Nanobody replacements against the bacterial ribosome maturation factor RimM

Target sequence: MADKSGQRLVVLGRISGLHGVQGWVKIFSHTDPREGIVKYTPWLIRRDGKWEGIKVVSGRRHGKTVVAKIEGVNDRNQAAELLECDIAVERSQLPPSSQDDYYWTDLENLSVQTVDGELLGRIDYLFETGSNDVMVVQGERQRLIPFIEPDVVKQVDLENGLMVVDWDPEF

Starting nanobody, numbered sequentially rather than by an antibody scheme: QVQLVESGGGLVQAGGSLRLSCAASGIISSFDVMAWYRQDPGKQRALVARITRGGSTRYDDSVKGRFTISRDNAKNTVHLQMNSLKPEDTAVYYCNALDFEDLRAYWGQGTQVTVSS

Predicted structure:
């Protein structure tokens, strides 16, 4: 259903905890504003390597986190089965991305090469810092490359699975 | 100079448990990310689990519910509690630590985990 139907999934958050005894869950959300994640329905959660749809009945901001009520999840035991599941939506539910804006799941596994064509490896994951996001690139060795456009990242070609960086391969 | 020293590997029967530990030596304040990777024979090194300075965790799907990563920021240590071990968990396990200020990645030498049937 998910990727074989020509649909791409975007991870927007994670079920990070339990809230109360009536089956509500806490959500670590990557959306801005954080509670925006509840507007994208249905959510797809990853279990046993497969994406499954769930319906969000209600949700709201709760302090620094978001709490949500999921249809059919009515007690703590049922809610606990969802802990640590990633939350994704179909890309069609999101505004179209611009050339300069990328979802991190789009960047994972891209080949990374220098402007001179030297292959550095593939993006394993990205990590948000207080300043610039950092790409963890796995190749001959692990490299940490800041995601800075246009100074470092010169091209992102999602169709061909390629990123071009202005980076010293000896760094 | 920073060094990562792993311990706790070894031979264990299926269904058993092991606890891996990794301690950093040298002059450091704290790592932004600490992680465990494993390398199966004939395959590339793959993430098993990672943990941020603030305690946020991520696990590979194959180990969720069986493995638990934890860290002690004051001691600059990271641990991997491995329960319900399976023969497919057999691999060399590597400690990894990332310093985003200096853009440096550190690796341990690896510790062998062998799970017999």
């Amino acid at each position: 259903m998910a990727d074989k139907s020509g649909q791409r999934l975007v991870v927007l958050g994670r079920i990070s905890g339990l809230h109360g005894v009536q089956g509500w869950v806490k959500i670590f959300s990557h959306t801005d504003p954080r509670e925006g994640i509840v507007k994208y329905t249905p959510w797809l959660i990853r279990r046993d390597g497969k994406w499954e749809g769930i319906k969000v009945v209600s949700g709201r901001r709760h302090g620094k986190t978001v709490v949500a009520k999921i249809e059919g999840v009515n007690d703590r035991n049922q809610a606990a089965e969802l802990l640590e599941c990633d939350i994704a939506v179909e890309r069609s539910q999101l505004p179209p991305s611009s050339q300069d804006d990328y979802y991190w799941t789009d960047l994972e596994n891209l080949s990374v090469q220098t402007v001179d064509g030297e292959l550095l490896g593939r993006i394993d994951y990205l990590f948000e810092t207080g300043s610039n996001d950092v790409m963890v690139v796995q190749g001959e060795r692990q490299r940490l490359i800041p995601f800075i456009e246009p100074d470092v990242v010169k091209q992102v070609d999602l169709e061909n699975g390629l990123m071009v960086v202005d980076w010293d391969p000896e760094f | 100079q920073v060094q990562l020293v792993e311990s706790g590997g070894g031979l264990v029967q299926a269904g058993g448990s092991l606890r891996l530990s990794c301690a950093a030596s040298g002059i450091i304040s704290s790592f932004d990310v600490m992680a465990w990777y494993r390398q199966d024979p004939g395959k590339q090194r793959a993430l098993v689990a990672r943990i941020t300075r603030g305690g946020s965790t991520r696990y590979d799907d194959s180990v969720k519910g069986r493995f638990t990563i934890s860290r002690d920021n004051a001691k600059n240590t990271v641990h991997l509690q491995m329960n319900s071990l399976k023969p497919e968990d057999t691999a060399v396990y590597y400690c990894n630590a990332l310093d985003f200020e200096d853009l440096r990645a550190y690796w341990g030498q690896g510790t062998q985990v062998t799970v017999s049937s």

Every structure and binding effect here is a computed prediction, and none has been measured.

1. The starting binder is the first reference. Its CDR3 residue R104 grazes target L144, and A105 packs against target Q142. Is R104→Q + A105→P one to keep, cut, or treat with indifference? Prediction: cut; binding worsens. P105 reaches both Q142 and L144, while Q104 makes no lasting contact. The binder shifts and gains contacts elsewhere, but its F100 leaves target F127 and L144. That lost hydrophobic packing may explain the decline.

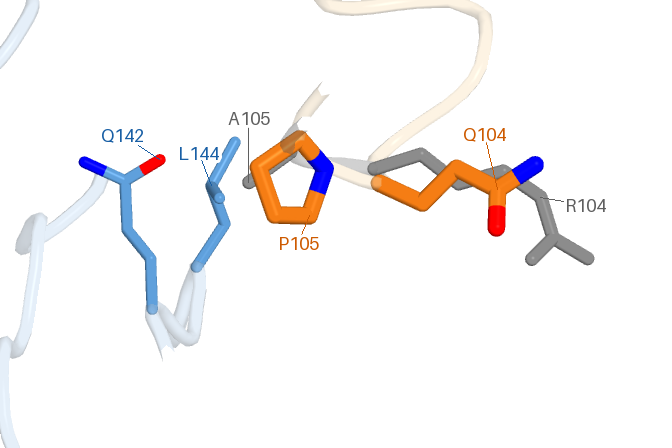
R104→Q + A105→P near target Q142 and L144, with old side chains gray, new ones orange and target residues blue. Only one of the repeated predictions is pictured each time, with dashes for its possible hydrogen bonds; the text goes by what most predictions agree on, which may be fewer bonds.

2. Binder V33, in CDR1, rests on target F127. What is the expected binding outcome of V33→A? Prediction: probably diminished binding. No reliable pose emerges. Alanine may be too small to supply the nonpolar surface that valine offers the aromatic ring.

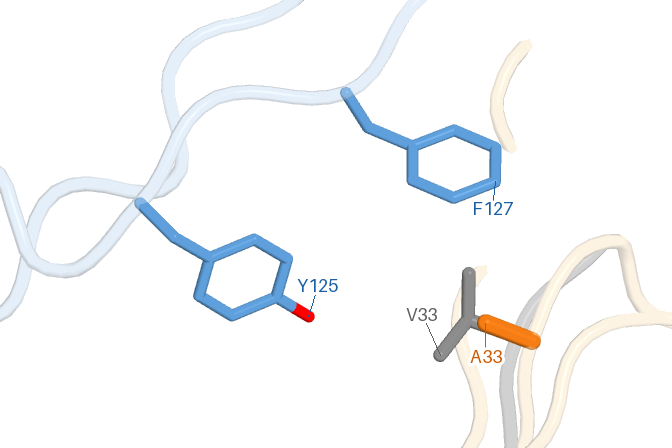
V33→A, overlaid on the earlier pose, beside target Y125 and F127.

3. Binder R58, in CDR2, forms a salt bridge with target D86, and D102, in CDR3, brushes target F171. Does R58→K + D102→N strengthen the binder's hold? Prediction: yes, it strengthens binding, and the variant becomes the reference. K58 gives up the bridge, N102 still brushes F171, and binder F100 adds packing on target V136. The bridge appears dispensable, although neither replacement can be credited alone.

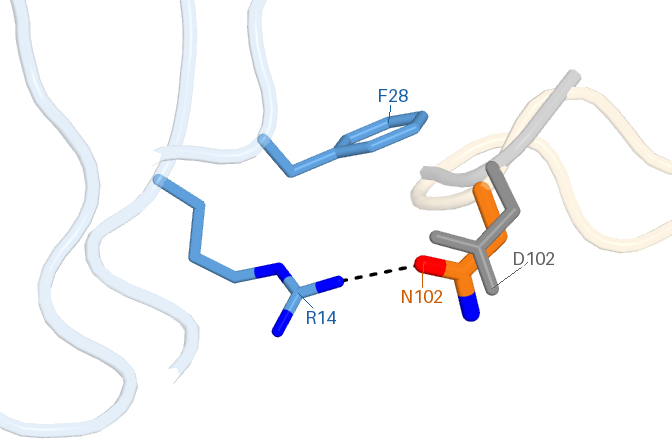
D102→N, with the two binders overlaid, near target R14 and F28.

4. In the binder's CDR3, N96 hydrogen-bonds to target Q142, and L98 packs against target V136 and L144. How should N96→A + L98→Q compare with the reference? Prediction: likely severely impaired. The model finds no convincing pose. Alanine cannot make the side-chain hydrogen bond, and glutamine brings a polar amide to a hydrophobic patch, so either could be responsible.

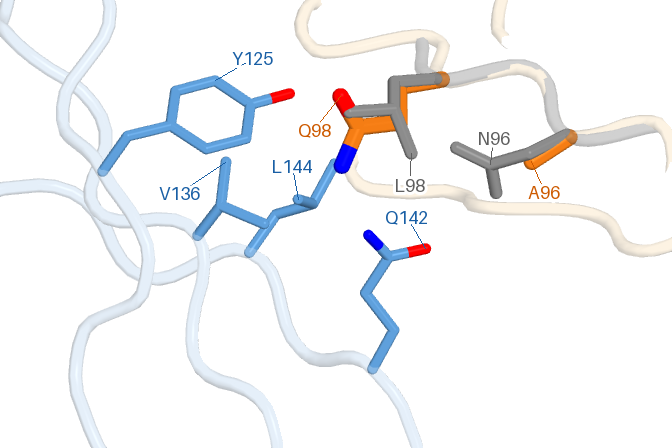
N96→A + L98→Q, overlaid on the earlier pose, with target Y125, V136, Q142 and L144.

5. Binder V33 packs on target F127, while E101, in CDR3, has no regular partner. What's the verdict on V33→T + E101→L? Prediction: unfavorable, with weaker binding. T33 only skims target Y125 and F127, and L101 finds no partner either. Threonine has valine's shape with a hydroxyl in place of a methyl, which plausibly suits the rings less well, though L101 may share the blame.

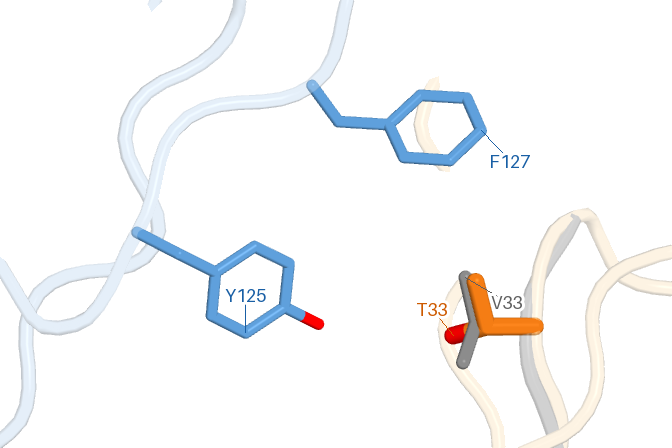
V33→T, with the two binders overlaid, beside target Y125 and F127.

6. Binder L98 lies against target V136 and L144. Which tag fits L98→P: better, worse or tie? Prediction: better, making this the reference. P98 keeps only L144, but the binder settles differently. Its D32 now packs on target F127, V33 reaches target Y125, and framework Y37 hydrogen-bonds to target D124, while its T52 and L103 lose target F127 and P146, respectively. Proline restricts the backbone and may hold CDR3 in a shape that favors this seating.

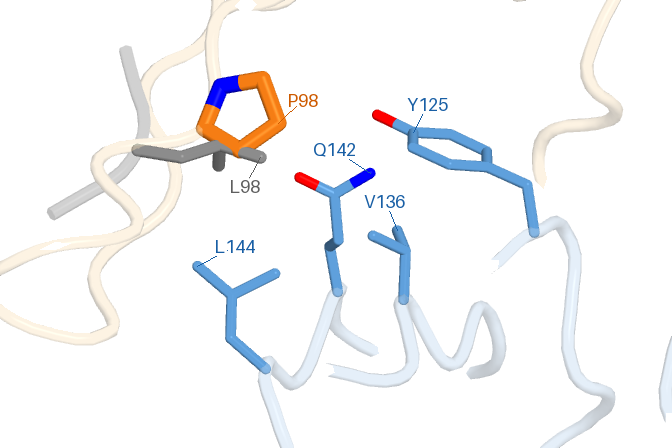
L98→P among target Y125, V136, Q142 and L144.

7. Binder F100, in CDR3, covers target F127, T129, V134, V136 and L144. What is the call on F100→V: keep, cut, or indifferent? Prediction: cut; binding worsens sharply. V100 retains only F127 and T129. Binder P98 picks up F127, but binder L103 loses target V134, L144 and F171. Valine is probably too short to span this patch and support the neighboring packing.

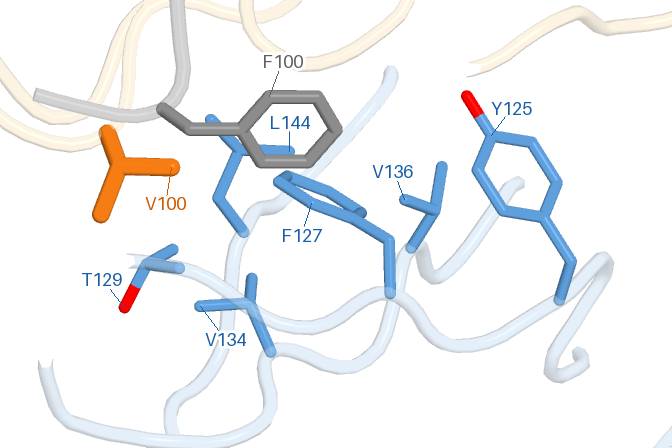
F100→V with target Y125, F127, T129, V134, V136 and L144.

8. Binder P98 touches target L144, and F100 spans the patch from target F127 to L144. What binding outcome is expected of P98→L + F100→L? Prediction: probably greatly diminished binding. L98 keeps L144, and L100 holds F127, T129 and V134. The pose moves, undoing the contacts of binder D32 with target F127 and binder V33 with target Y125. Both arrived with the proline, so its removal is a likely contributor.

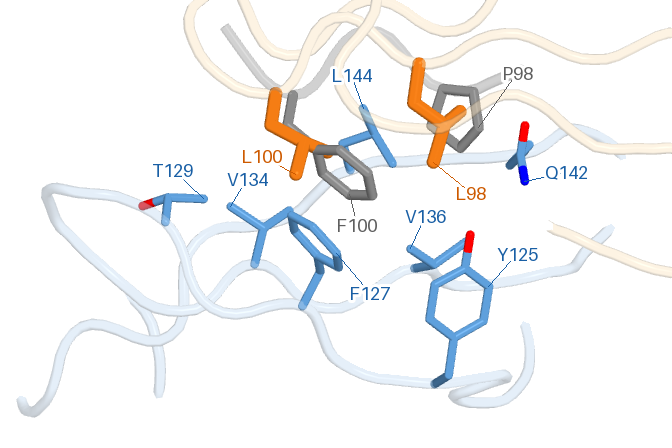
P98→L + F100→L with target Y125, F127, T129, V134, V136, Q142 and L144.

9. Binder G54, in CDR2, has no steady contact, and A105 sits against target Q142. Does G54→D + A105→P tighten the binder's grip? Prediction: yes, it strengthens binding, and both replacements enter the reference. D54 finds no partner, P105 stays on Q142, and binder L103 regains target P146. Proline may steady the end of CDR3, but it also appeared in the weaker variant of round 1, so its own effect is unresolved.

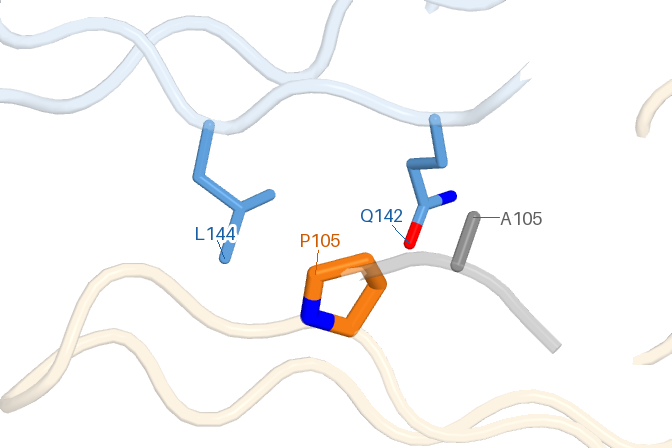
A105→P beside target Q142 and L144.

10. Binder L103, in CDR3, nestles among target V134, L144, P146, W167 and F171. Where should L103→I stand relative to the reference? Prediction: likely impaired. I103 packs only on L144. Isoleucine is as large and as hydrophobic as leucine but branches nearer the backbone, which suggests that this pocket is selective about shape.

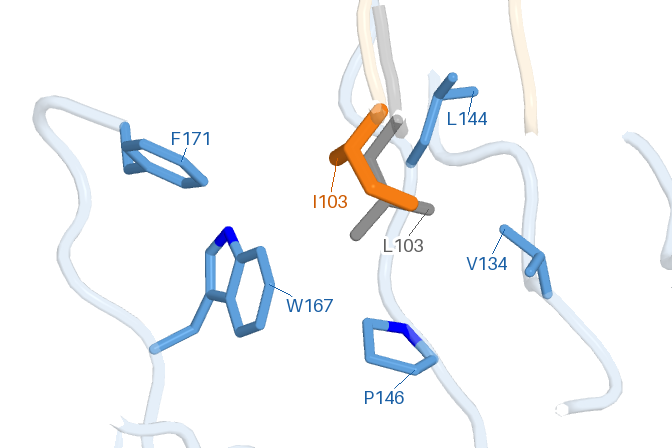
L103→I among target V134, L144, P146, W167 and F171.

11. Binder N96 hydrogen-bonds to target Q142, and P98 rests on target L144. What's the verdict on N96→Y + P98→R? Prediction: strongly unfavorable, with much weaker binding. No dependable pose is found. Tyrosine may crowd the space that a small amide occupied, while arginine removes the backbone constraint and puts charge beside a nonpolar surface. Their effects cannot be separated.

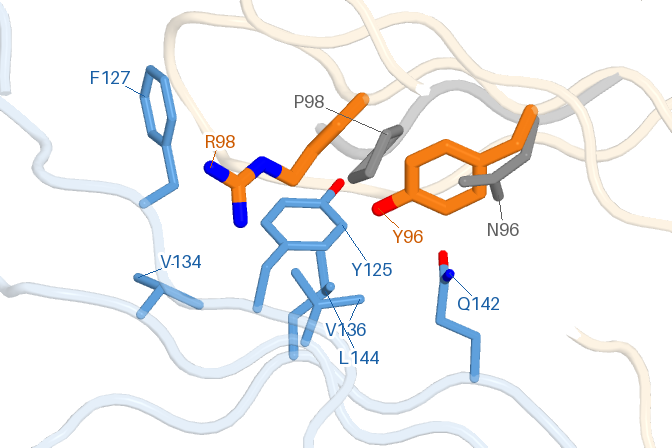
N96→Y + P98→R, overlaid on the earlier pose, with target Y125, F127, V134, V136, Q142 and L144.

12. In the current reference, binder E101 forms a salt bridge with target R46, and L103 fills the pocket around target L144 and W167. Is E101→R + L103→F better, worse or a tie? Prediction: a tie, so the reference stays. R101 pairs with target D86 and hydrogen-bonds to the backbone of target E84, but approaches the like charge of target R14. F103 keeps most of the pocket, losing W167 and adding target F28 and H30. Gains and losses may cancel.

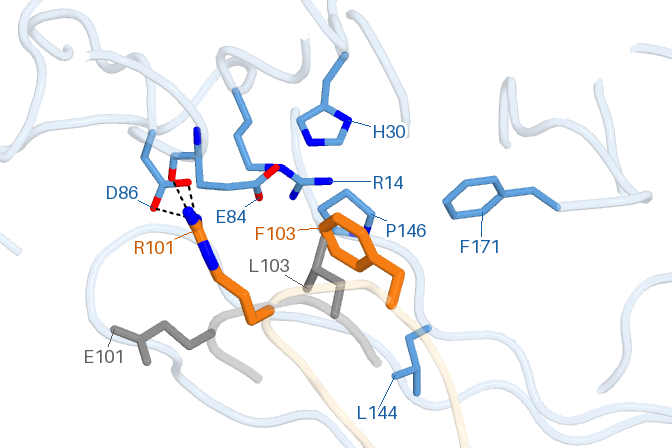
E101→R + L103→F with target R14, H30, E84, D86, L144, P146 and F171.

13. Binder D99, in CDR3, makes only glancing contact with target L144. Keep, cut, or indifferent on D99→P? Prediction: cut; binding worsens greatly. The variant has no trustworthy pose. So light a contact does not explain the loss. A second proline directly after P98 may instead distort the loop that presents F100 and L103 to the target.

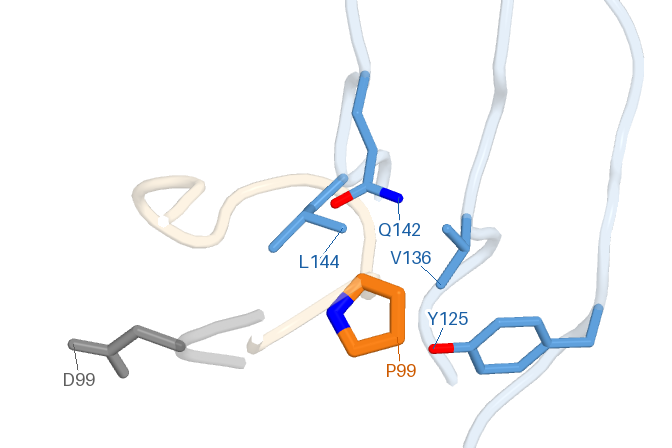
D99→P, overlaid on the earlier pose, near target Y125, V136, Q142 and L144.

14. Binder F100 now packs against target F127, T129, V134 and V136. What is the expected outcome of F100→L alone? Prediction: probably unchanged binding, and F100 is retained. L100 contacts F127, V134 and L144. Binder T52 regains target F127 and K58 hydrogen-bonds to the backbone of target D124, while E101 loses its bridge to target R46. Leucine apparently has the reach that valine lacks. This points further toward P98→L in round 8, although the reference has since changed.

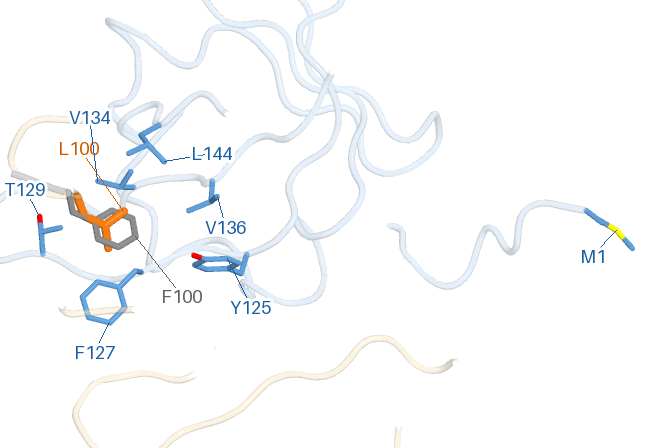
F100→L with target M1, Y125, F127, T129, V134, V136 and L144.

15. Binder R50, in CDR2, lies against target Y125. Does R50→G strengthen the binder's hold on the target? Prediction: no, binding gets far weaker. The model cannot place the binder with confidence. Arginine's long chain and flat, charged tip suit an aromatic ring, whereas glycine offers no side chain and may also loosen the binder's own strand.

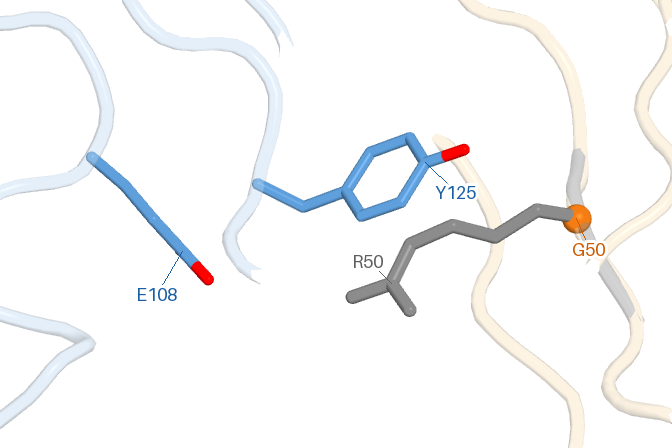
R50→G, overlaid on the earlier pose, near target E108 and Y125.

16. Binder N96 hydrogen-bonds to target Q142, and L103 packs into the pocket lined by target L144, W167 and F171. How is N96→Y + L103→M expected to compare with the reference? Prediction: likely badly impaired. The binder adopts a different pose, with Y96 on L144 and F171, and M103 merely skimming target I148, V152, W167 and F171. Every variant lacking N96 fares much worse, which suggests that its hydrogen bond matters, but each carries a second replacement.

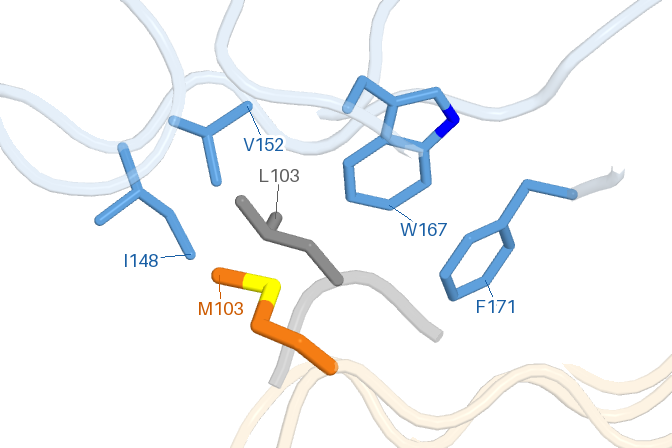
L103→M, with the two binders overlaid, near target I148, V152, W167 and F171.

17. Binder R50 packs on target Y125, and P105 on target Q142. What's the verdict on R50→K + P105→R? Prediction: very unfavorable, with far weaker binding. No credible pose results. Lysine keeps the charge but lacks arginine's flat tip, and R105 puts a long, charged chain where compact residues have sat. Either could upset the fit.

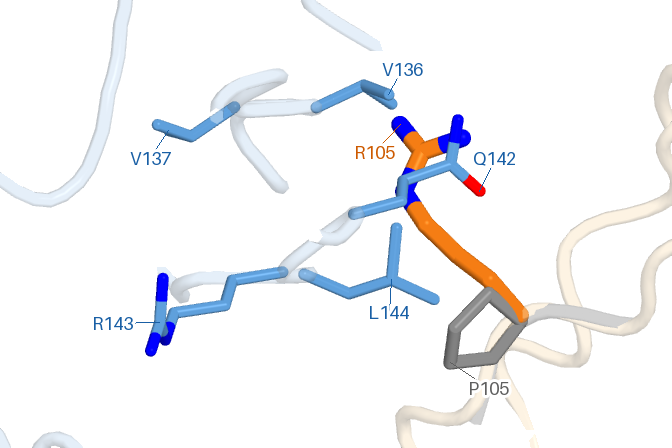
P105→R, overlaid on the earlier pose, with target V136, V137, Q142, R143 and L144.

The best design overall comes from round 9 and carries G54→D + R58→K + L98→P + D102→N + A105→P. It has a confidently modelled interface and is predicted to bind far better than the starting nanobody.

Final sequence: QVQLVESGGGLVQAGGSLRLSCAASGIISSFDVMAWYRQDPGKQRALVARITRDGSTKYDDSVKGRFTISRDNAKNTVHLQMNSLKPEDTAVYYCNAPDFENLRPYWGQGTQVTVSS

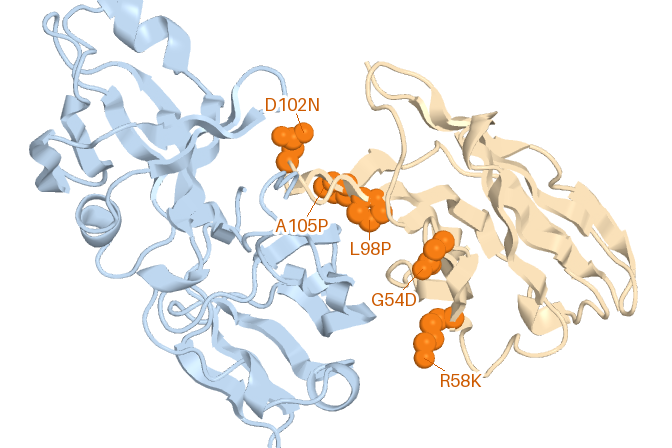
The final complex, with the target pale blue, the binder pale orange and side chains that differ from the start as orange spheres.

The predictions favor a binder whose CDR3 covers the target's hydrophobic surface from F127, V134 and V136 across to L144, P146, W167 and F171. Binder position 100 needs a hydrophobic side chain with reach, either phenylalanine or leucine. Position 103 suits leucine, with phenylalanine apparently tolerated alongside R101. Proline at 98 is the only replacement predicted to help on its own.

Around that core, the models favor binder V33 and R50 against the target's aromatic pair, Y125 and F127. Target Q142 is best met by a small hydrogen-bonding residue at binder position 96 and a compact one at 105. In the final model, binder Y37 also hydrogen-bonds to target D124 and Q142, and W107 packs on target Q138 and Q142, though neither is varied here. Salt bridges at the edge appear more negotiable.

The predictions argue against shrinking binder V33 or R50, placing a side chain that branches near the backbone at 100 or 103, and putting proline at 99. With less certainty, because the replacements come in pairs, they also discourage giving up N96 or placing a polar or charged side chain at 98.